Fitting a minibinder to a HIT domain-containing protein

This site on a HIT domain-containing protein poses a mixed chemical problem. A strand offers backbone hydrogen bonds, the helices beside it present aromatic rings among basic side chains, and the surrounding loops carry both charges. A 74-residue minibinder has to cover the greasy surface while satisfying the polar groups it buries. All structures and binding effects here are inferred by computation, not observed.

Target sequence: MDYEQLKIKSYKHWDLYLHENQCYLGRVFLLLKNETGVEDFLAIEGEARDEFFRIGIDVKIALKTLFQPDKMNYAALSNTSPAIHVHIVPRYQDEREFAGVLFKDTRWGSNYAPYDRSFELEESVLFKIRDALKEQL

Starting binder: MEKEIDISDLTREEIMEIIKDEEEKYLKAIESFFKLNPDLFQVQSKGSNTVLQLYEKDGKKYLKIVDLEDLEEQ

Here is the predicted structure of the unmutated complex.
């Protein structure tokens, strides 16, 4: 699957994507557009920084409306990738049902990592999650 | 591994005094945490082998700095 099929919304400075692995229902990530030359999340300033806050709050509200997560995690971790990205990971104490599928946060009470990389979901359900988020944003 | 620091009742200025000798760049992470009000915010500066953890536990807000090696990969 091309990850561009999971784009939810393009903003002036960031692109928002649904994560392909939905072991945490509604997990998304923000990818900084490569126009600024900034290499460190902590060095982002100006409009790109202001926009990050607006998107982060909007996404939190959207996820709360759609799925009622019990907790919200954000992670801006450096890795081998040169692209700045921020994960937004909703967390669930109890199961959630969406599009006929039961989602269970098997790591509730712990860090979201390592997540279940073997989690499988029909592509049609993945697109329904993406589309639900598109409608809220 | 650093010990967690309760920042629940501290002003922005008091938090700045605690971390100013550590890394001034973490001020932006702390501002992000208070603006987004998440349950957990994990931030790593480029080139650092440490991760700043900002989180809420039992109604209180904490700051902790951990080694990257102690965290599991996303």
């Amino acid at each position: 699957m091309d990850y561009e099929q999971l784009k939810i919304k393009s903003y002036k400075h960031w692109d928002l994507y649904l994560h392909e692995n939905q072991c945490y229902l509604g997990r998304v990530f923000l990818l900084l557009k490569n126009e600024t030359g900034v290499e460190d999340f902590l060095a982002i300033e100006g409009e790109a920084r202001d926009e990050f806050f607006r998107i982060g709050i909007d996404v939190k509200i959207a996820l709360k409306t759609l799925f009622q997560p019990d907790k919200m995690n954000y992670a801006a971790l450096s890795n081998t990738s040169p692209a700045i990205h921020v994960h937004i990971v909703p967390r669930y104490q109890d199961e959630r049902e969406f599009a006929g599928v039961l989602f269970k946060d098997t790591r509730w009470g712990s860090n979201y990592a390592p997540y279940d990389r073997s989690f499988e979901l029909e592509e049609s359900v993945l697109f329904k999650i993406r589309d639900a988020l598109k409608e809220q944003l | 591994m650093e010990k967690e620091i309760d920042i629940s009742d501290l002003t922005r200025e008091e938090i700045m005094e605690i971390i100013k000798d550590e890394e001034e760049k973490y001020l932006k992470a702390i501002e992000s945490f208070f603006k987004l009000n998440p349950d957990l915010f994990q931030v790593q500066s480029k080139g650092s082998n440490t991760v700043l953890q900002l989180y809420e536990k039992d109604g209180k807000k904490y700051l902790k700095i951990v080694d990257l090696e102690d965290l599991e990969e996303q």

The binder starts with its second helix against the target's helices and its first strand paired with target M72 to A76. Mutations are always in the binder, and each variant is built on the running best, initially the starting design.

Binder K35 rests on target F53, near the like charge of target R49. Binder D39 lies against target K71 and hydrogen-bonds to the target's M72 backbone, while binder Q53 grazes target N111. Are K35R, D39E and Q53I together likely to hurt the interaction?

Result: Yes, predicted binding is far worse, with no reliable placement on the target. A longer side chain at 39 might disturb the strand pairing, but any of the three could be responsible.

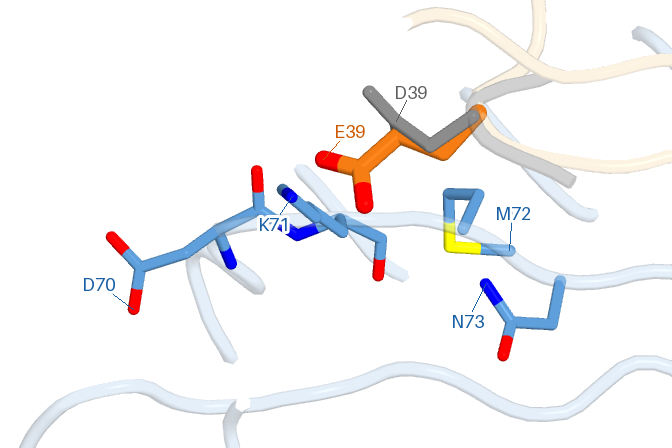
D39E overlaid on the earlier pose near target K71 and M72, with the old side chain gray, the new one orange and target residues blue. These views use one predicted model apiece and draw its polar contacts as dashes; the text follows the consensus of the predictions, so the two can differ.

Binder L40 and Q42 pair through their backbones with the target strand. They also lie against target N73 and A75 respectively, and Q42 hydrogen-bonds to target N111. Is binding enhanced by L40I with Q42W?

Result: No, it is predicted to be greatly diminished, and the complex cannot be modelled with confidence. Tryptophan may be too bulky here, though isoleucine's altered branching could also matter.

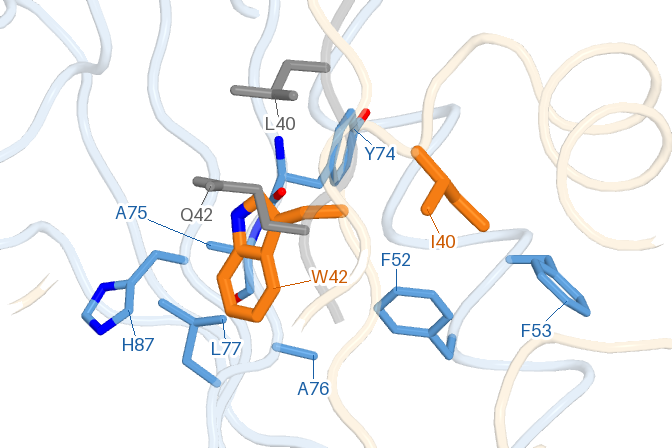
L40I and Q42W overlaid on the earlier pose, beside target Y74, A75 and A76.

In the binder's loops, S45 hydrogen-bonds to target D40, L71 brushes target N111, and E73 has no lasting partner. Does the S45E, L71V, E73D variant bind more tightly or more loosely?

Result: More tightly, by prediction, and it becomes the running best. Binder D73 now lies against target Y115 and hydrogen-bonds to its backbone, which the shorter acid may be better placed to do. Binder V71 makes only light contacts, and E45 sits near the like charge of target D40, so the gain need not come from all three.

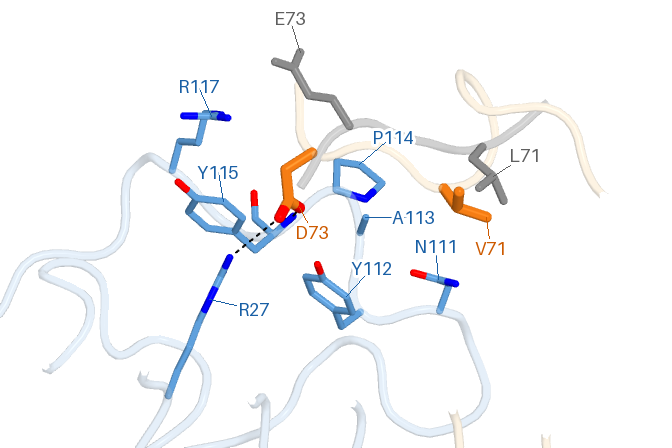
E73D and L71V near target N111, A113, Y115 and R117.

Binder loop residues S48 and N49 only skim target N79. Does S48T with N49Q bind better or worse than the running best?

Result: Far worse in the prediction, which finds no dependable binding arrangement. Such faint contacts do not explain this; the loop's shape may depend on the original residues.

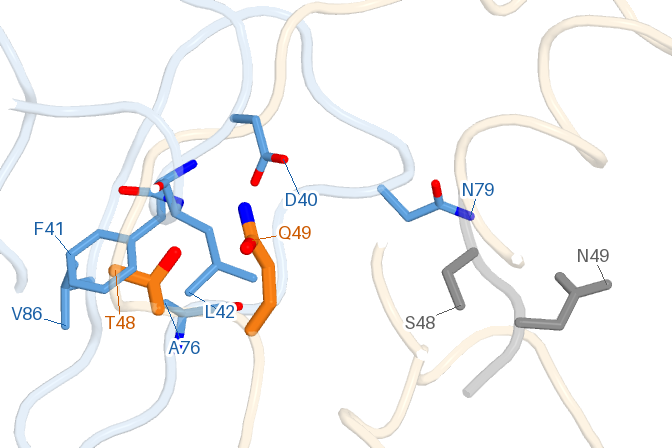
S48T and N49Q overlaid on the earlier pose, near target D40 and N79.

Binder Q44 pairs with target A76, touches target L77 and N79, and hydrogen-bonds to the latter's backbone. Binder D73 holds target Y115. Do Q44N and D73M hurt or help?

Result: They hurt predicted binding severely, leaving the binder's position uncertain. Asparagine may fall short of the target loop, and methionine lacks aspartate's hydrogen-bonding oxygens, but their effects are not separated here.

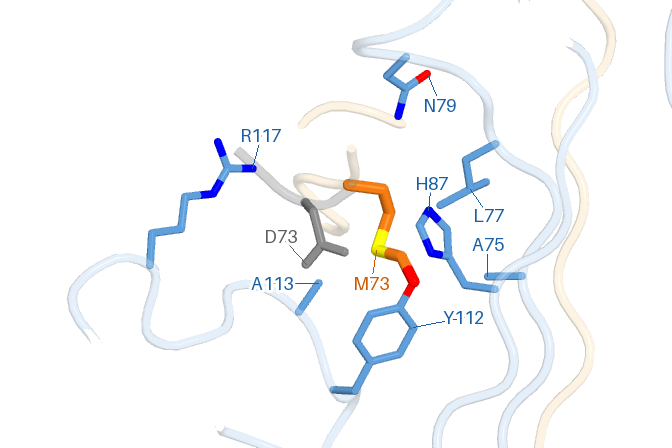
D73M with target Y112, A113 and R117.

Binder D39 and Q44 sit at opposite ends of the paired strand, bonding to target M72 and A76. Is D39Y with Q44V likely to harm the interaction?

Result: Yes, the expected harm is large, and no credible complex emerges. Both positions have now fared badly with two replacements, suggesting that their original length and polarity matter, though neither has been changed alone.

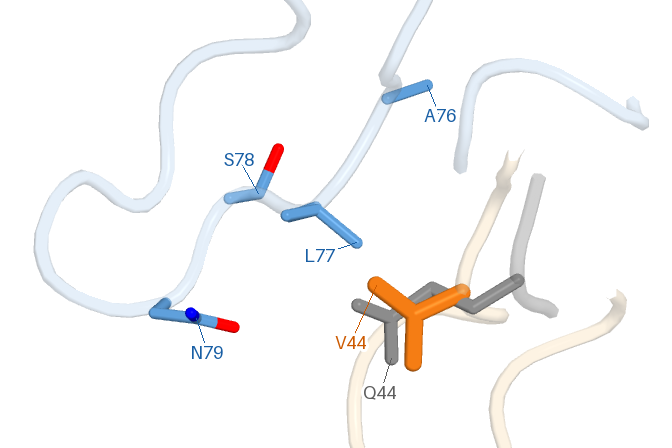
Q44V beside target A76, L77, S78 and N79.

Binder K46, in a loop, lies against the acidic target residues E39 and D40. Does K46A enhance binding?

Result: No, predicted binding falls sharply, without a trustworthy pose. Losing a positive charge beside two acids is a possible cause, but there is no reliable structure to confirm it.

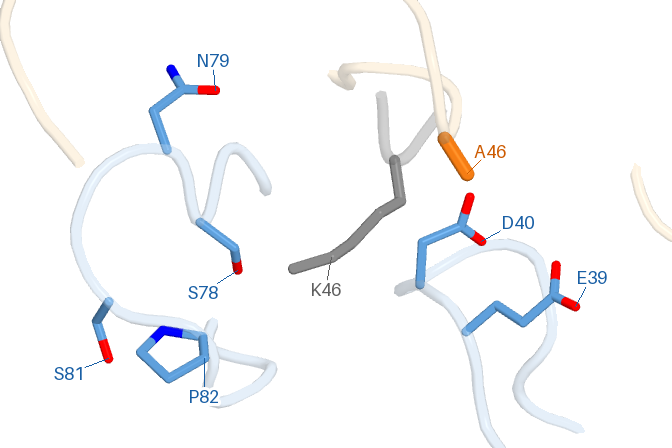
K46A near target E39 and D40.

Binder L68 rests on target N79, binder D73 holds target Y115, and binder Q74 has no steady contact. Is the L68H, D73M, Q74M variant tighter or looser?

Result: Much looser, as modelled. Binder H68 adds a hydrogen bond to target N79, but M73 merely grazes target P114 and M74 finds no partner. Losing the hold on target Y115 probably contributes, as may the loss of binder N37's bond to target K60.

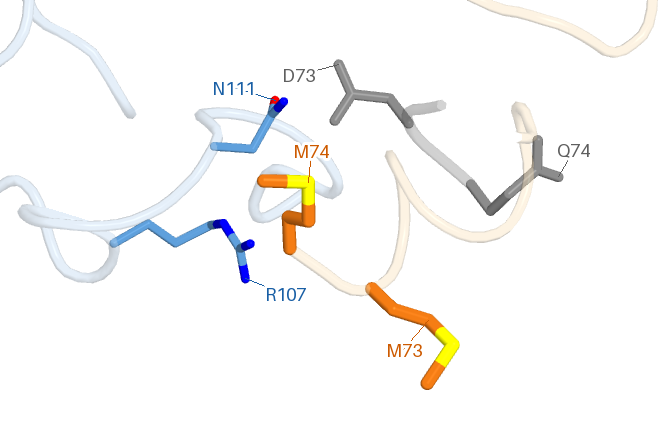
D73M and Q74M near target R107 and N111, with the old binder overlaid on the new pose.

Binder N37, in the loop after the second helix, hydrogen-bonds through its backbone to target K60. Is N37D better or worse?

Result: Neither; predicted binding is about the same, and the running best stands. The backbone bond persists, as it needs no particular side chain, and the new acid forms no salt bridge with the lysine.

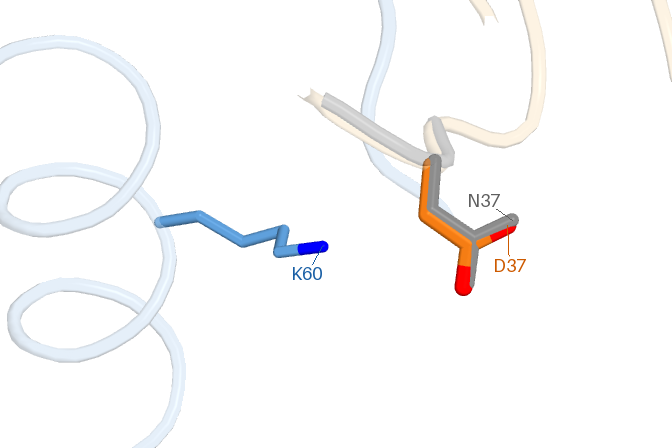
N37D beside target K60.

Binder K35 lies on target F53. Binder L36 nestles among target F52, F53, G56 and Y74, with a backbone bond to target K60. Does K35E with L36F hurt or help?

Result: It hurts computed binding. Binder E35 has no stable contact, while F36 reaches target I57 but loses target F52 and K60. Binder K28 and E31 also lose their bonds to target R49, suggesting that the larger ring, the reversed charge or both unseat the helix.

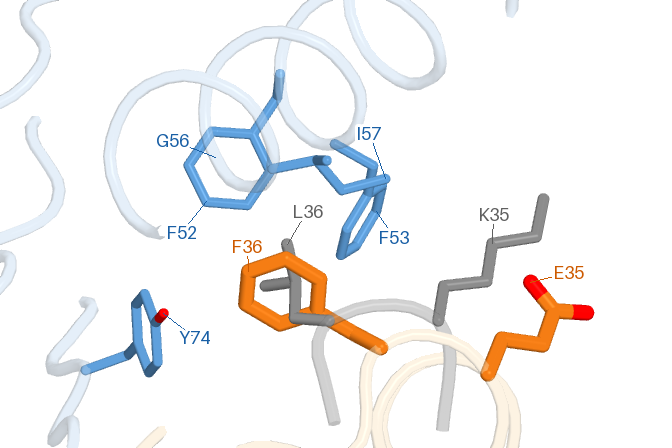
L36F and K35E against target F52, F53, G56, I57 and Y74.

Binder V71 lightly touches target L77, N111 and A113. Is V71R likely to weaken the interaction?

Result: Yes, drastically in the prediction, which cannot place the binder reliably. Leucine and valine are both accommodated here, so a long, charged side chain probably suits this partly nonpolar spot poorly.

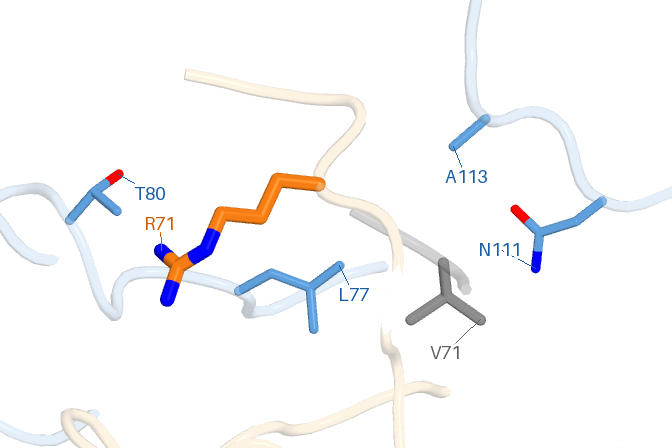
V71R overlaid on the earlier pose, among target L77, N111 and A113.

Binder D73 lies against target Y115 and hydrogen-bonds to its backbone. Is binding enhanced by D73M alone?

Result: No, it is predicted to be diminished. Binder M73 makes a backbone bond to target R117 but lets go of target Y115, suggesting that the short acid is useful. The drop is smaller than in the earlier variants containing D73M, so their other mutations probably add harm.

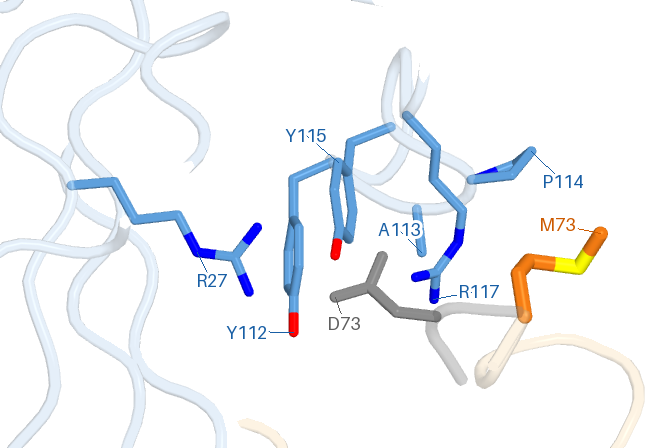
D73M near target P114, Y115 and R117.

Binder P38, just ahead of the paired strand, sits against target Y74. Does P38A bind more tightly or more loosely?

Result: More tightly, according to the prediction, making this the new running best. Alanine keeps the contact with target Y74, and no new contact explains the gain. Removing proline's ring may let the loop settle more comfortably.

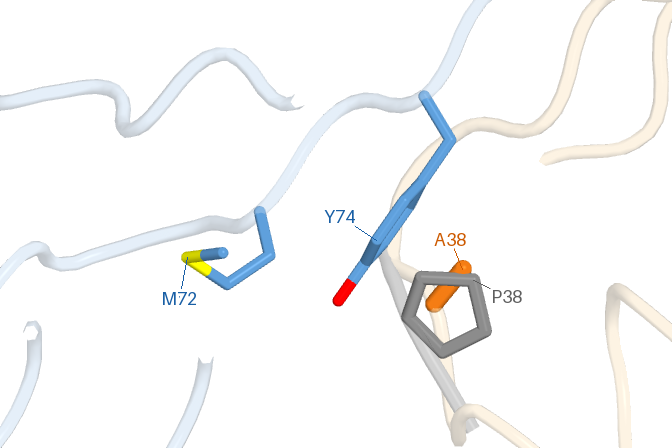
P38A beside target M72 and Y74.

Binder N49 now has no persistent contact with the target. Does N49L bind better or worse?

Result: Far worse by prediction, with no convincing pose. Asparagine can adopt turn geometries that leucine and glutamine favor less, so both results at this position may reflect the binder's own fold.

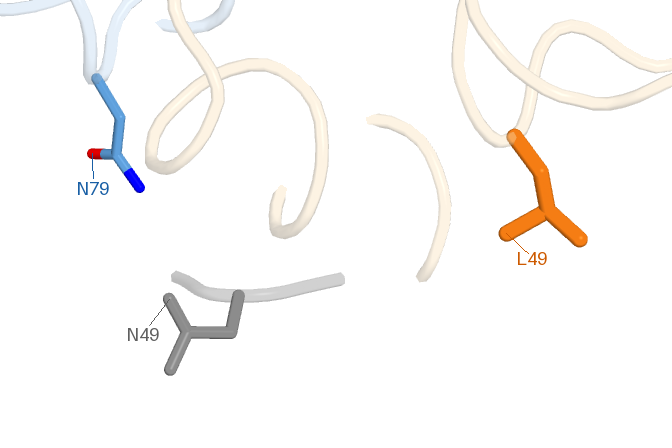
N49L overlaid on the earlier pose, near target N79.

With A38 in the binder, K46 still lies against target E39 and D40 and makes a backbone bond to the latter. Does K46A hurt or help now?

Result: Neither; expected binding stays about level, and the mutation is not kept. Alanine preserves all those contacts, so the charge appears dispensable here. The earlier collapse may reflect a more fragile design before P38A, or uncertainty in the prediction.

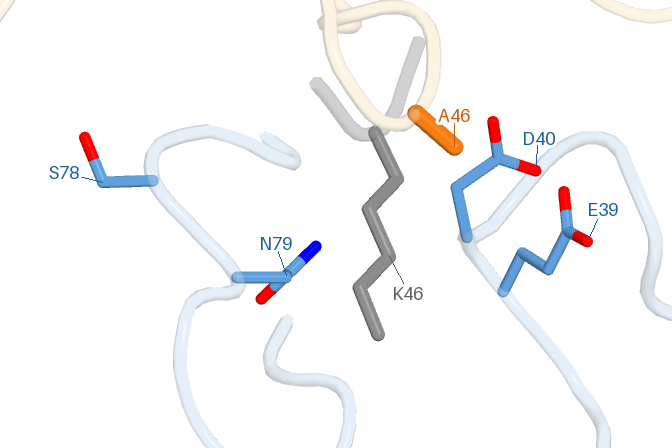
K46A beside target E39, D40, S78 and N79.

Binder S32, on the second helix, touches target F53. Is S32A likely to hurt the interaction?

Result: No, the modelled interaction stays about the same, as does the running best. Alanine keeps target F53 and adds target F41, suggesting that either small side chain fits this aromatic surface.

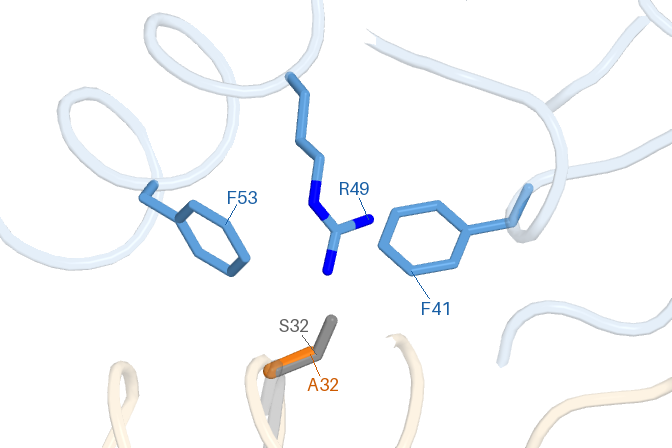
S32A with target F41, R49 and F53.

Binder N37 makes its backbone bond to target K60, while binder K64, on the third strand, has no regular target contact. Is binding enhanced by N37D with K64Q?

Result: Yes, predicted binding is enhanced, and both mutations are carried forward. Binder D37 keeps the backbone bond and adds a salt bridge to target K60, while Q64 stays clear of the target. The bridge is a plausible cause, but N37D alone was neutral before P38A, so K64Q or the altered loop may share the credit.

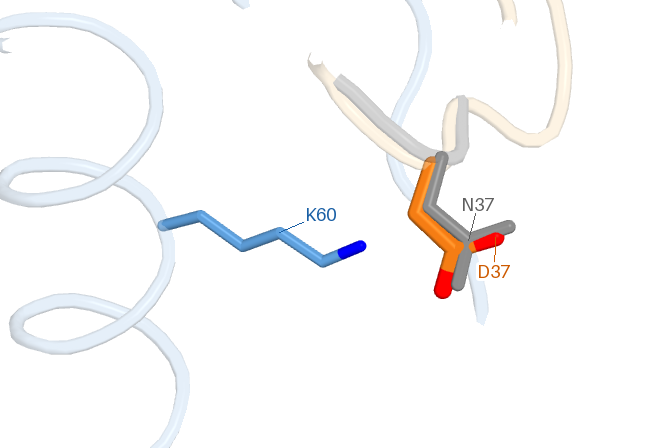
N37D next to target K60.

Binder A38 touches target Y74, binder K46 lies along target E39 and D40, and binder E56 brushes target K71. Is the A38Q, K46R, E56I variant tighter or looser?

Result: Far looser in the computation, which yields no dependable complex, so it is set aside. Glutamine might crowd target Y74, arginine might fit poorly, or the acid near target K71 might be missed.

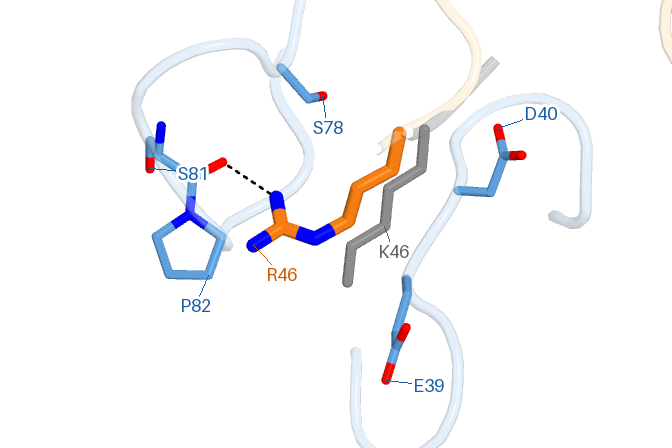
K46R overlaid on the earlier pose, near target E39 and D40.

The best design overall carries N37D, P38A, S45E, K64Q, L71V and E73D. It is predicted to bind far better than the start, with a confidently modelled interface.

Final binder: MEKEIDISDLTREEIMEIIKDEEEKYLKAIESFFKLDADLFQVQEKGSNTVLQLYEKDGKKYLQIVDLEDVEDQ

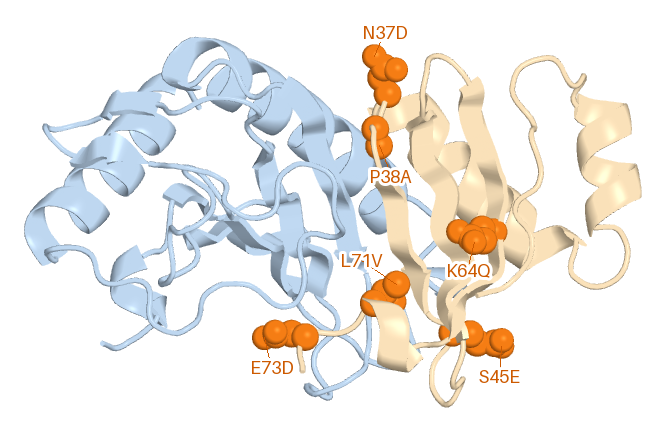
The final complex, with the target pale blue, the binder pale orange and side chains that differ from the start as orange spheres.

The predictions favor a binder whose residues 39 to 44 pair with target M72 to A76. They support keeping polar D39, Q42 and Q44, along with L40, although these were only changed in combinations. Nonpolar binder F41 and V43, never varied, cover target F41 and nearby residues. On the binder's helix, the favored arrangement has leucine at 36 among the target's aromatic rings, lysine at 35 over target F53, a small residue at 32, and K28 and E31 forming salt bridges with target E45 and R49 respectively.

In the binder's loops, the predictions favor alanine over proline at 38, a modest nonpolar side chain at 71, and aspartate at 73 beside target Y115 and R117. Aspartate at 37 suits target K60, at least alongside A38 and Q64. They argue against arginine at 71, methionine at 73, bulky additions to the paired strand, and replacing binder N49, which seems to matter even without a steady target contact.